Scientist: The target is the 13 kDa ribonucleoprotein-associated protein from Eremothecium gossypii.

Target sequence: MSSTPNPKAFPLADAALTQQILDVVQQASNMRQLKKGANEATKTLNRGISEFIIMAADCEPIEILLHLPLLCEDKNVPYVFVPSRVALGRACGVSRPVIAASITTNDASAIKSQIYAVKDKIETLLI

Starting minibinder: MSEIKRRILTVAERMKEEAKREGATPDDADAFLSAFLSSERKEIRRVVPSEKALALLVLTFLARINGDPDLLEVVERYFEEA

In silico complex, binder last:
């Protein structure tokens, strides 16, 4: 069943960027640089340890996510929606949907350059 | 504006009390929010009718359930800007 994208889910990554985001999410999960869930994402933003935030555009009710763009703008952290919470969950390494995730800062990380490449693309969408 | 802030704080406190009564921990916050907003959406929209006010309600609830005073200060800034 296809779904119409929620207009409140801005910015929405296109198919190519979505795949790049999900690949980095999976690598970050393997490196323990990932927090899953809207509450956990909120905590990383408040602590100043988030590189960027991923949200799922098919979250219902989407209103449980909409404080995240406000907080990201306050903390100057990039954010983006991907179309599917099921796909985000699989990238996070779980069998359940994930509505939000946070890539956390690690200056010594082996995947730092991949994280920053995606972060730059997301920043372009937010201009 | 103090009326909207008071409404948000009152509802957020009710949400925290309900979460505690159900035994919800901060780890359960997303599930509680999903269930609460799905079941009470029309009533909450009457009290906090704008999407920004609803986002501030969610943020206030999370700040309270996590016990995070720095996040409450962020919420206060948004109230002052409105």
């Amino acid at each position: 069943m296809s779904s119409t994208p929620n207009p409140k889910a801005f910015p929405l990554a296109d198919a190519a960027l979505t795949q790049q985001i999900l690949d980095v999410v999976q690598q970050a999960s393997n490196m323990r640089q990932l927090k899953k869930g809207a509450n956990e994402a909120t905590k990383t933003l408040n602590r100043g340890i988030s590189e960027f935030i991923i949200m799922a555009a098919d979250c219902e009710p989407i209103e449980i996510l909409l404080h995240l763009p406000l907080l990201c703008e306050d903390k100057n952290v990039p954010y983006v929606f991907v179309p599917s919470r099921v796909a985000l969950g699989r990238a996070c390494g779980v069998s359940r949907p994930v509505i939000a995730a946070s890539i956390t800062t690690n200056d010594a990380s082996a995947i730092k350059s991949q994280i920053y490449a995606v972060k730059d693309k997301i920043e372009t969408l937010l201009i | 504006m103090s009326e909207i802030k008071r409404r948000i704080l009152t509802v957020a406190e009710r949400m925290k009390e309900e979460a505690k009564r159900e035994g919800a921990t901060p780890d359960d916050a997303d599930a509680f929010l999903s269930a609460f907003l799905s079941s009470e959406r029309k009533e909450i929209r009457r009290v906090v009718p704008s999407e920004k006010a609803l986002a501030l309600l969610v943020l206030t609830f999370l700040a309270r359930i996590n016990g995070d005073p720095d996040l409450l200060e962020v919420v206060e800034r948004y109230f002052e800007e409105a």

Colleague: All structures and outcomes here are computed predictions about the interface, not measurements.

Scientist: The first round puts proline in place of the binder's Asp70, which grazes the target's Asn46. What happens?

Colleague: It ranks about the same, so the starting design remains the running best. Proline also just grazes Asn46, suggesting that this position contributes little.

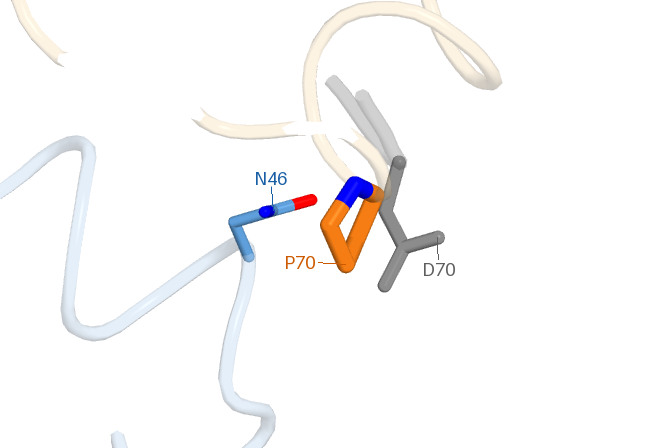
Proline (orange) in place of binder Asp70 (gray), with target Asn46 (blue). Here and below, any dashes link polar atoms that lie close in one sampled model; the description keeps to bonds found in a majority of the models.

Scientist: What about threonine in place of Ser38, which brushes target Pro61, and leucine in place of Val47, which has no lasting target contact?

Colleague: The pair ranks higher and is carried forward. Neither position gains a contact, so the contacts don't explain the improvement.

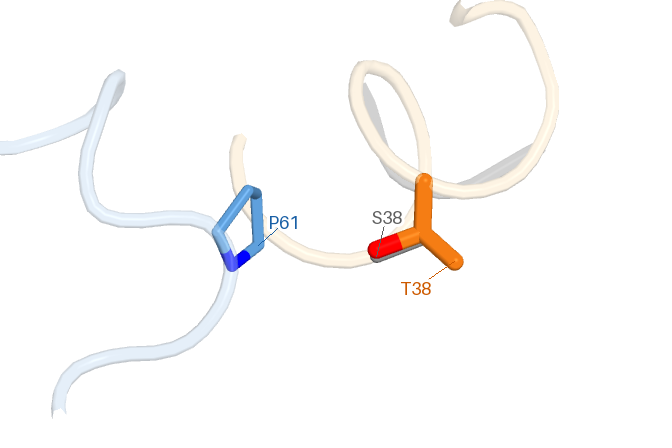
Threonine in place of binder Ser38, with target Pro61.

Scientist: Next, tyrosine in place of Leu54 and glutamate in place of Leu62. Leu54 rests against target Glu63, and Leu62 against target Asn39, Thr42 and His67.

Colleague: That ranks far lower, and the binder can't be placed reliably. Burying a charge at position 62 may be costly, but the tyrosine could also be responsible.

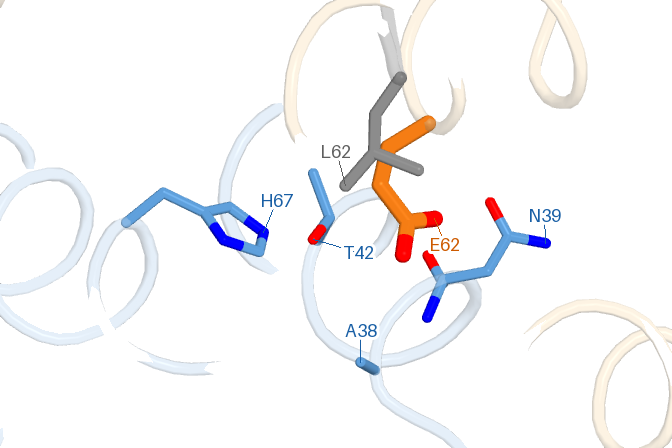
Glutamate in place of binder Leu62, with target Ala38, Asn39, Thr42 and His67.

Scientist: And isoleucine in place of Leu33, with valine in place of Tyr78? Leu33 meets target Ile64, while Tyr78 lies against target Leu70 and hydrogen-bonds to its backbone.

Colleague: It is predicted to bind more weakly. Both new residues keep those partners, but the hydrogen bond goes, and binder Leu37 loses Ile64. These beta-branched side chains may fit their helices less well.

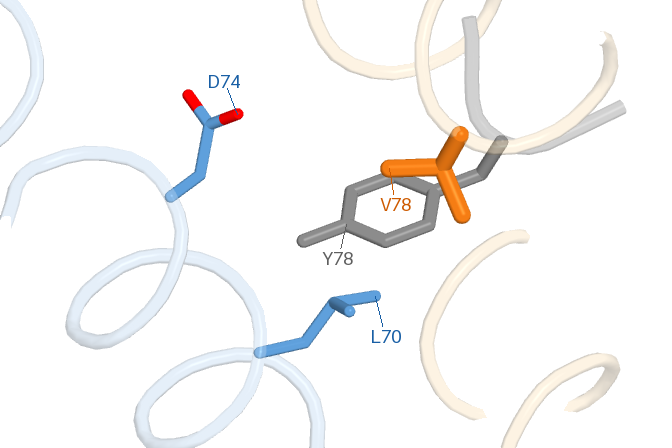
Valine in place of binder Tyr78, with target Leu70 and Asp74.

Scientist: How does alanine fare in place of Asn66, which hydrogen-bonds to target Asn39?

Colleague: It ranks far lower. Alanine loses that bond and only skims target Lys43, while binder Asp30 loses its own bond to the Asn39 backbone. The asparagine probably steadies this whole polar patch.

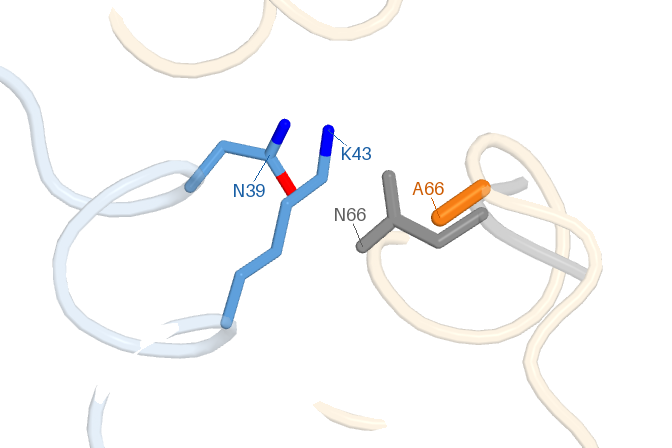
Alanine in place of binder Asn66, with target Asn39 and Lys43.

Scientist: This round has tyrosine in place of Leu37, which touches target Glu63 and Ile64, and lysine in place of Leu62, which touches target Asn39, Thr42 and His67.

Colleague: The design ranks lower. Tyr37 trades Ile64 for target Pro61, and Lys62 loses Thr42. Either loss of nonpolar packing could account for it.

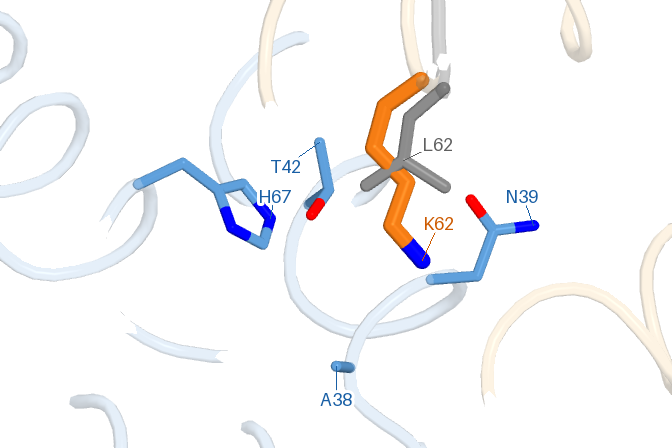
Lysine in place of binder Leu62, with target Ala38, Asn39, Thr42 and His67.

Scientist: What of phenylalanine in place of Tyr78, with its packing and backbone hydrogen bond at target Leu70?

Colleague: That is predicted to bind more tightly and becomes the running best. The hydrogen bond disappears, but the ring lies against both Leu70 and target Asp74. Without its hydroxyl, it may settle more snugly or be easier to bury.

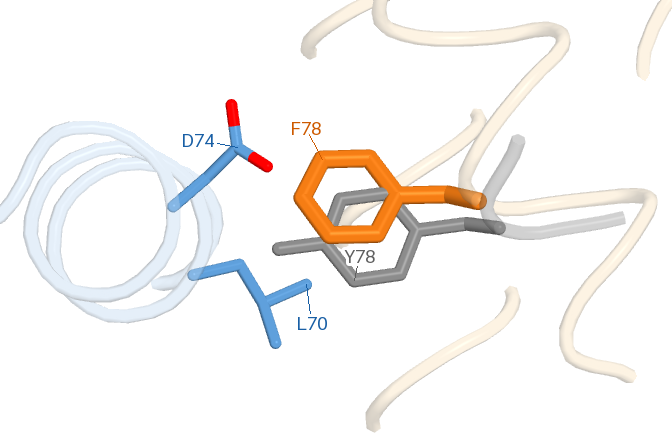
Phenylalanine in place of binder Tyr78, with target Leu70 and Asp74.

Scientist: In the binder's second helix, take tyrosine in place of Leu33 and methionine in place of Leu37. Both leucines contact target Ile64, and Leu37 also reaches target Glu63.

Colleague: Together they rank far lower. Both keep Ile64, and Tyr33 adds a hydrogen bond to its backbone, but Met37 loses Glu63. Perhaps the new bond can't offset a poorer fit in shape.

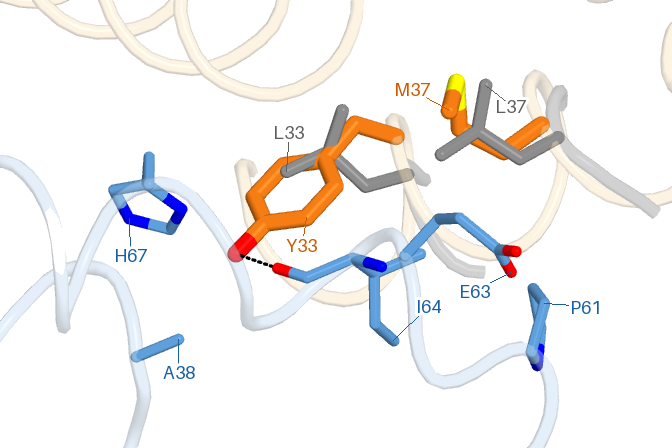
Tyrosine and methionine in place of binder Leu33 and Leu37, with target Pro61, Glu63 and Ile64.

Scientist: Then lysine in place of Leu59, which sits against target His67, and leucine in place of Arg77, which forms a salt bridge with target Asp74 near target Lys75?

Colleague: Predicted binding is far weaker, with no dependable arrangement of the complex. Putting a charge into a packed site and removing a salt bridge are both plausible causes.

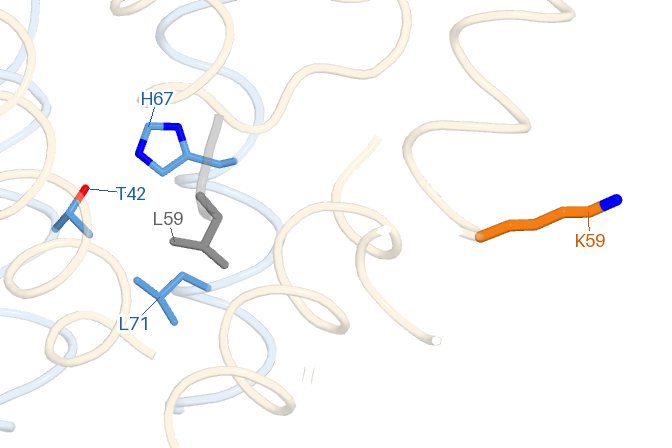
Lysine in place of binder Leu59, overlaid on the earlier pose, with target Thr42, His67 and Leu71.

Scientist: How about threonine in place of Ser34, which lightly touches target Glu60, Pro61 and Ile64?

Colleague: The ranking hardly moves, so serine stays. Threonine makes the same glancing contacts, and its extra methyl apparently adds little.

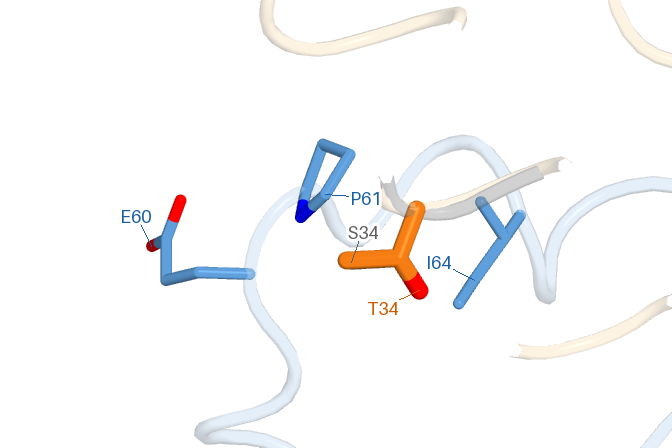
Threonine in place of binder Ser34, with target Glu60, Pro61 and Ile64.

Scientist: Now alanine in place of Pro26, whose backbone hydrogen-bonds to target Asn39, and glutamine in place of Leu33, beside target Ile64.

Colleague: This ranks far lower. The binder shifts, neither new residue holds a contact, and binder Leu37 leaves target Glu63 and Ile64. Polar glutamine may suit Ile64 poorly, though losing proline's rigidity could matter too.

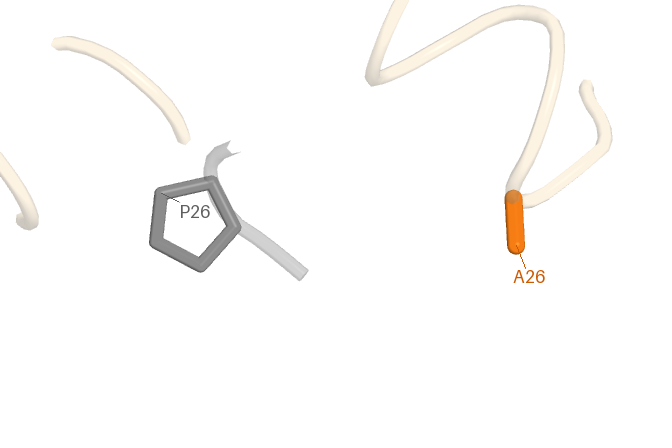
Alanine in place of binder Pro26, with the old binder overlaid on the new pose.

Scientist: What follows from arginine in place of Ser34, at the edge of target Glu60, Pro61 and Ile64, plus tyrosine in place of Phe78, against target Leu70 and Asp74?

Colleague: It ranks lower. Arg34 stays peripheral, while Tyr78 regains its backbone bond and loses Asp74. That fits the earlier preference for phenylalanine, although arginine's share is unknown.

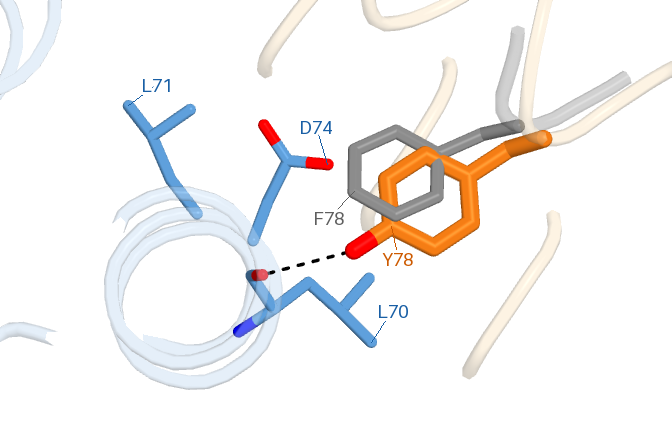
Tyrosine in place of binder Phe78, with target Leu70, Leu71 and Asp74.

Scientist: Consider threonine in place of Ser50, a loop residue without steady contacts, and aspartate in place of Glu51, which forms a salt bridge with target Lys8 and lies near target Glu63.

Colleague: The pair is predicted to bind more tightly, and both mutations join the running best. Thr50 still holds no contact. Asp51 keeps the bridge and nestles against Lys8 and target Leu66, which binder Ala55 now touches too. The shorter acid may ease repulsion from Glu63, but neither mutation is tested alone.

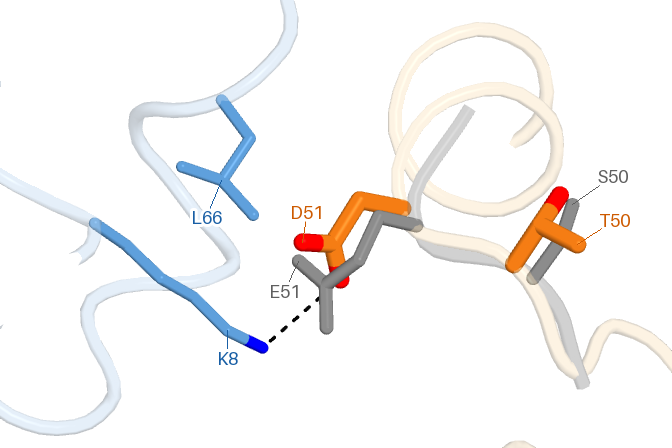
Threonine and aspartate in place of binder Ser50 and Glu51, with target Lys8 and Leu66.

Scientist: And tyrosine in place of Leu54, against target Glu63, with phenylalanine in place of the binder's Leu71, against target Asn46?

Colleague: That design ranks far lower. Both contacts survive and Phe71 adds target Thr42, but binder Leu37 loses Glu63. The rings may crowd the interface, though the contacts hardly explain so large a drop.

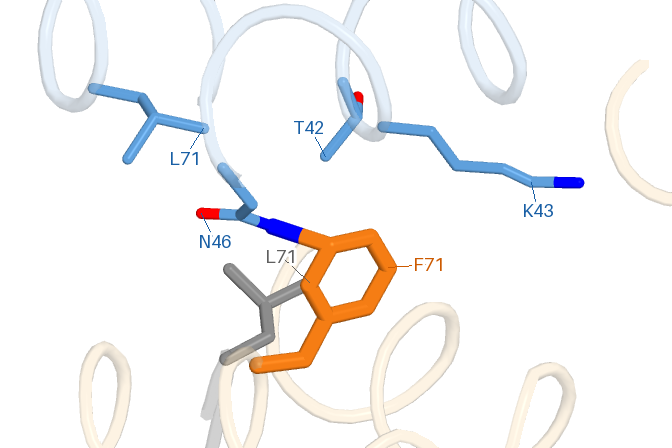
Phenylalanine in place of binder Leu71, with target Thr42, Lys43, Asn46 and Leu71.

Scientist: Next is phenylalanine in place of Leu37, on target Glu63 and Ile64, and threonine in place of Val74, which skims target Asn46, Leu71, Asp74 and Lys75.

Colleague: It ranks about level, and neither mutation is kept. Phe37 retains both partners and adds target Pro61, while Thr74 hydrogen-bonds to Asn46. That bond may merely replace one with water.

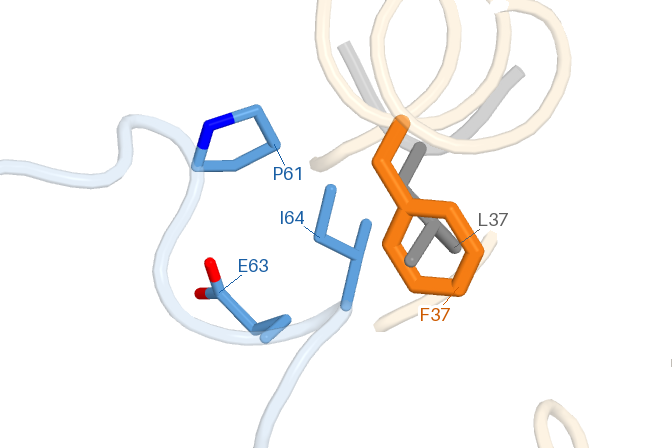
Phenylalanine in place of binder Leu37, with target Pro61, Glu63 and Ile64.

Scientist: Suppose that phenylalanine in place of Leu37 comes with leucine in place of Phe78, which contacts target Leu70 and Asp74?

Colleague: Predicted binding is essentially unchanged, so the running best stands. Phe37 again adds target Pro61, but Leu78 keeps only Leu70, and binder Leu54 loses target Glu63. Gains and losses may cancel.

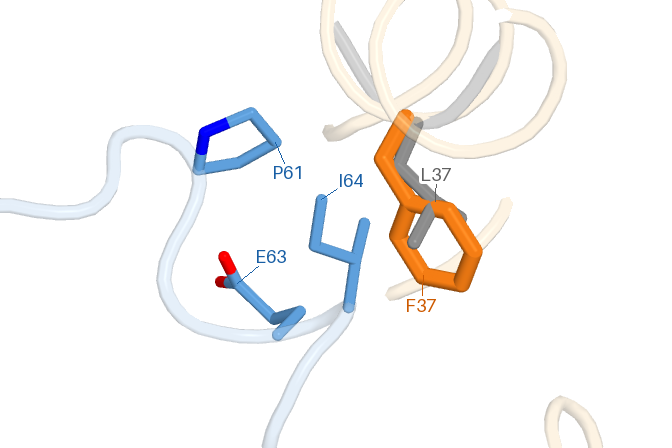
Phenylalanine in place of binder Leu37, beside target Pro61, Glu63 and Ile64.

Scientist: What about lysine in place of Asp30? The aspartate lies against target Gly37 and Ala38 and hydrogen-bonds to the target backbone at Ala38 and Asn39.

Colleague: It ranks far lower, and no trustworthy placement emerges. Aspartate probably accepts hydrogen bonds from backbone amides there, which lysine's side chain cannot do.

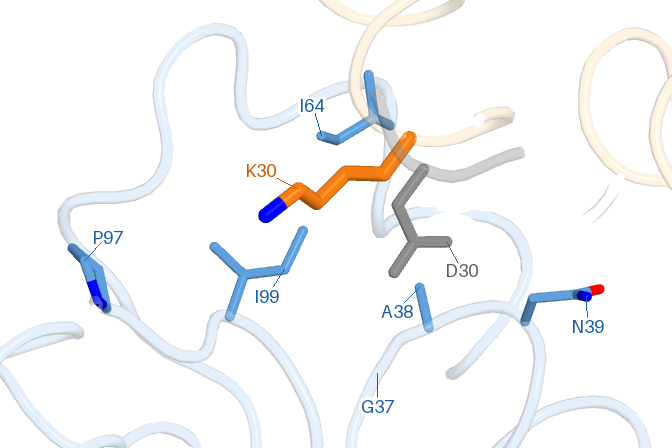
Lysine in place of binder Asp30, with target Gly37, Ala38 and Asn39.

Scientist: Which design is best overall?

Colleague: The one carrying Thr38, Leu47, Thr50, Asp51 and Phe78, which ranks far higher than the start.

Its sequence: MSEIKRRILTVAERMKEEAKREGATPDDADAFLSAFLTSERKEIRRLVPTDKALALLVLTFLARINGDPDLLEVVERFFEEA

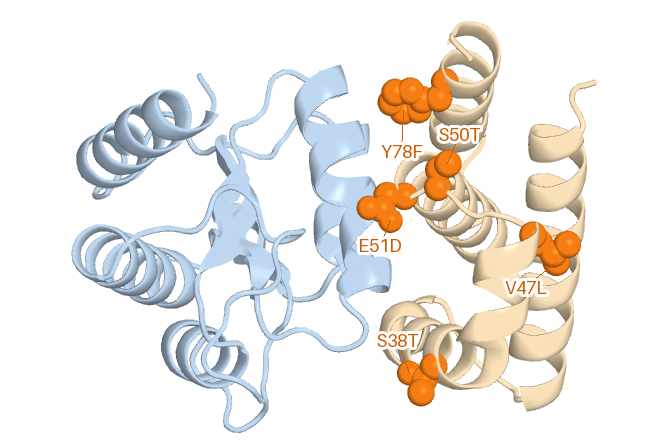
The final complex, with the target pale blue, the binder pale orange and the changed side chains as orange spheres.

Scientist: So what does this target want from a binder?

Colleague: The predictions favor polar anchors around target Asn39, supplied by binder Asp30 and Asn66, and a nonpolar side chain against target Leu70, with phenylalanine ahead of tyrosine at binder position 78. Single mutations support those choices.

Paired mutations suggest, less firmly, leucine at binder position 33 and leucine or phenylalanine at 37 against target Ile64, along with leucines at 54, 59, 62 and 71. They also point to a short acid at 51 facing target Lys8, and to keeping binder Arg77 opposite target Asp74.

The predictions disfavor removing either polar anchor, and probably also charges against target His67 or bulky rings at binder positions 33, 54 and 71. An extra contact or hydrogen bond doesn't by itself make a design rank higher.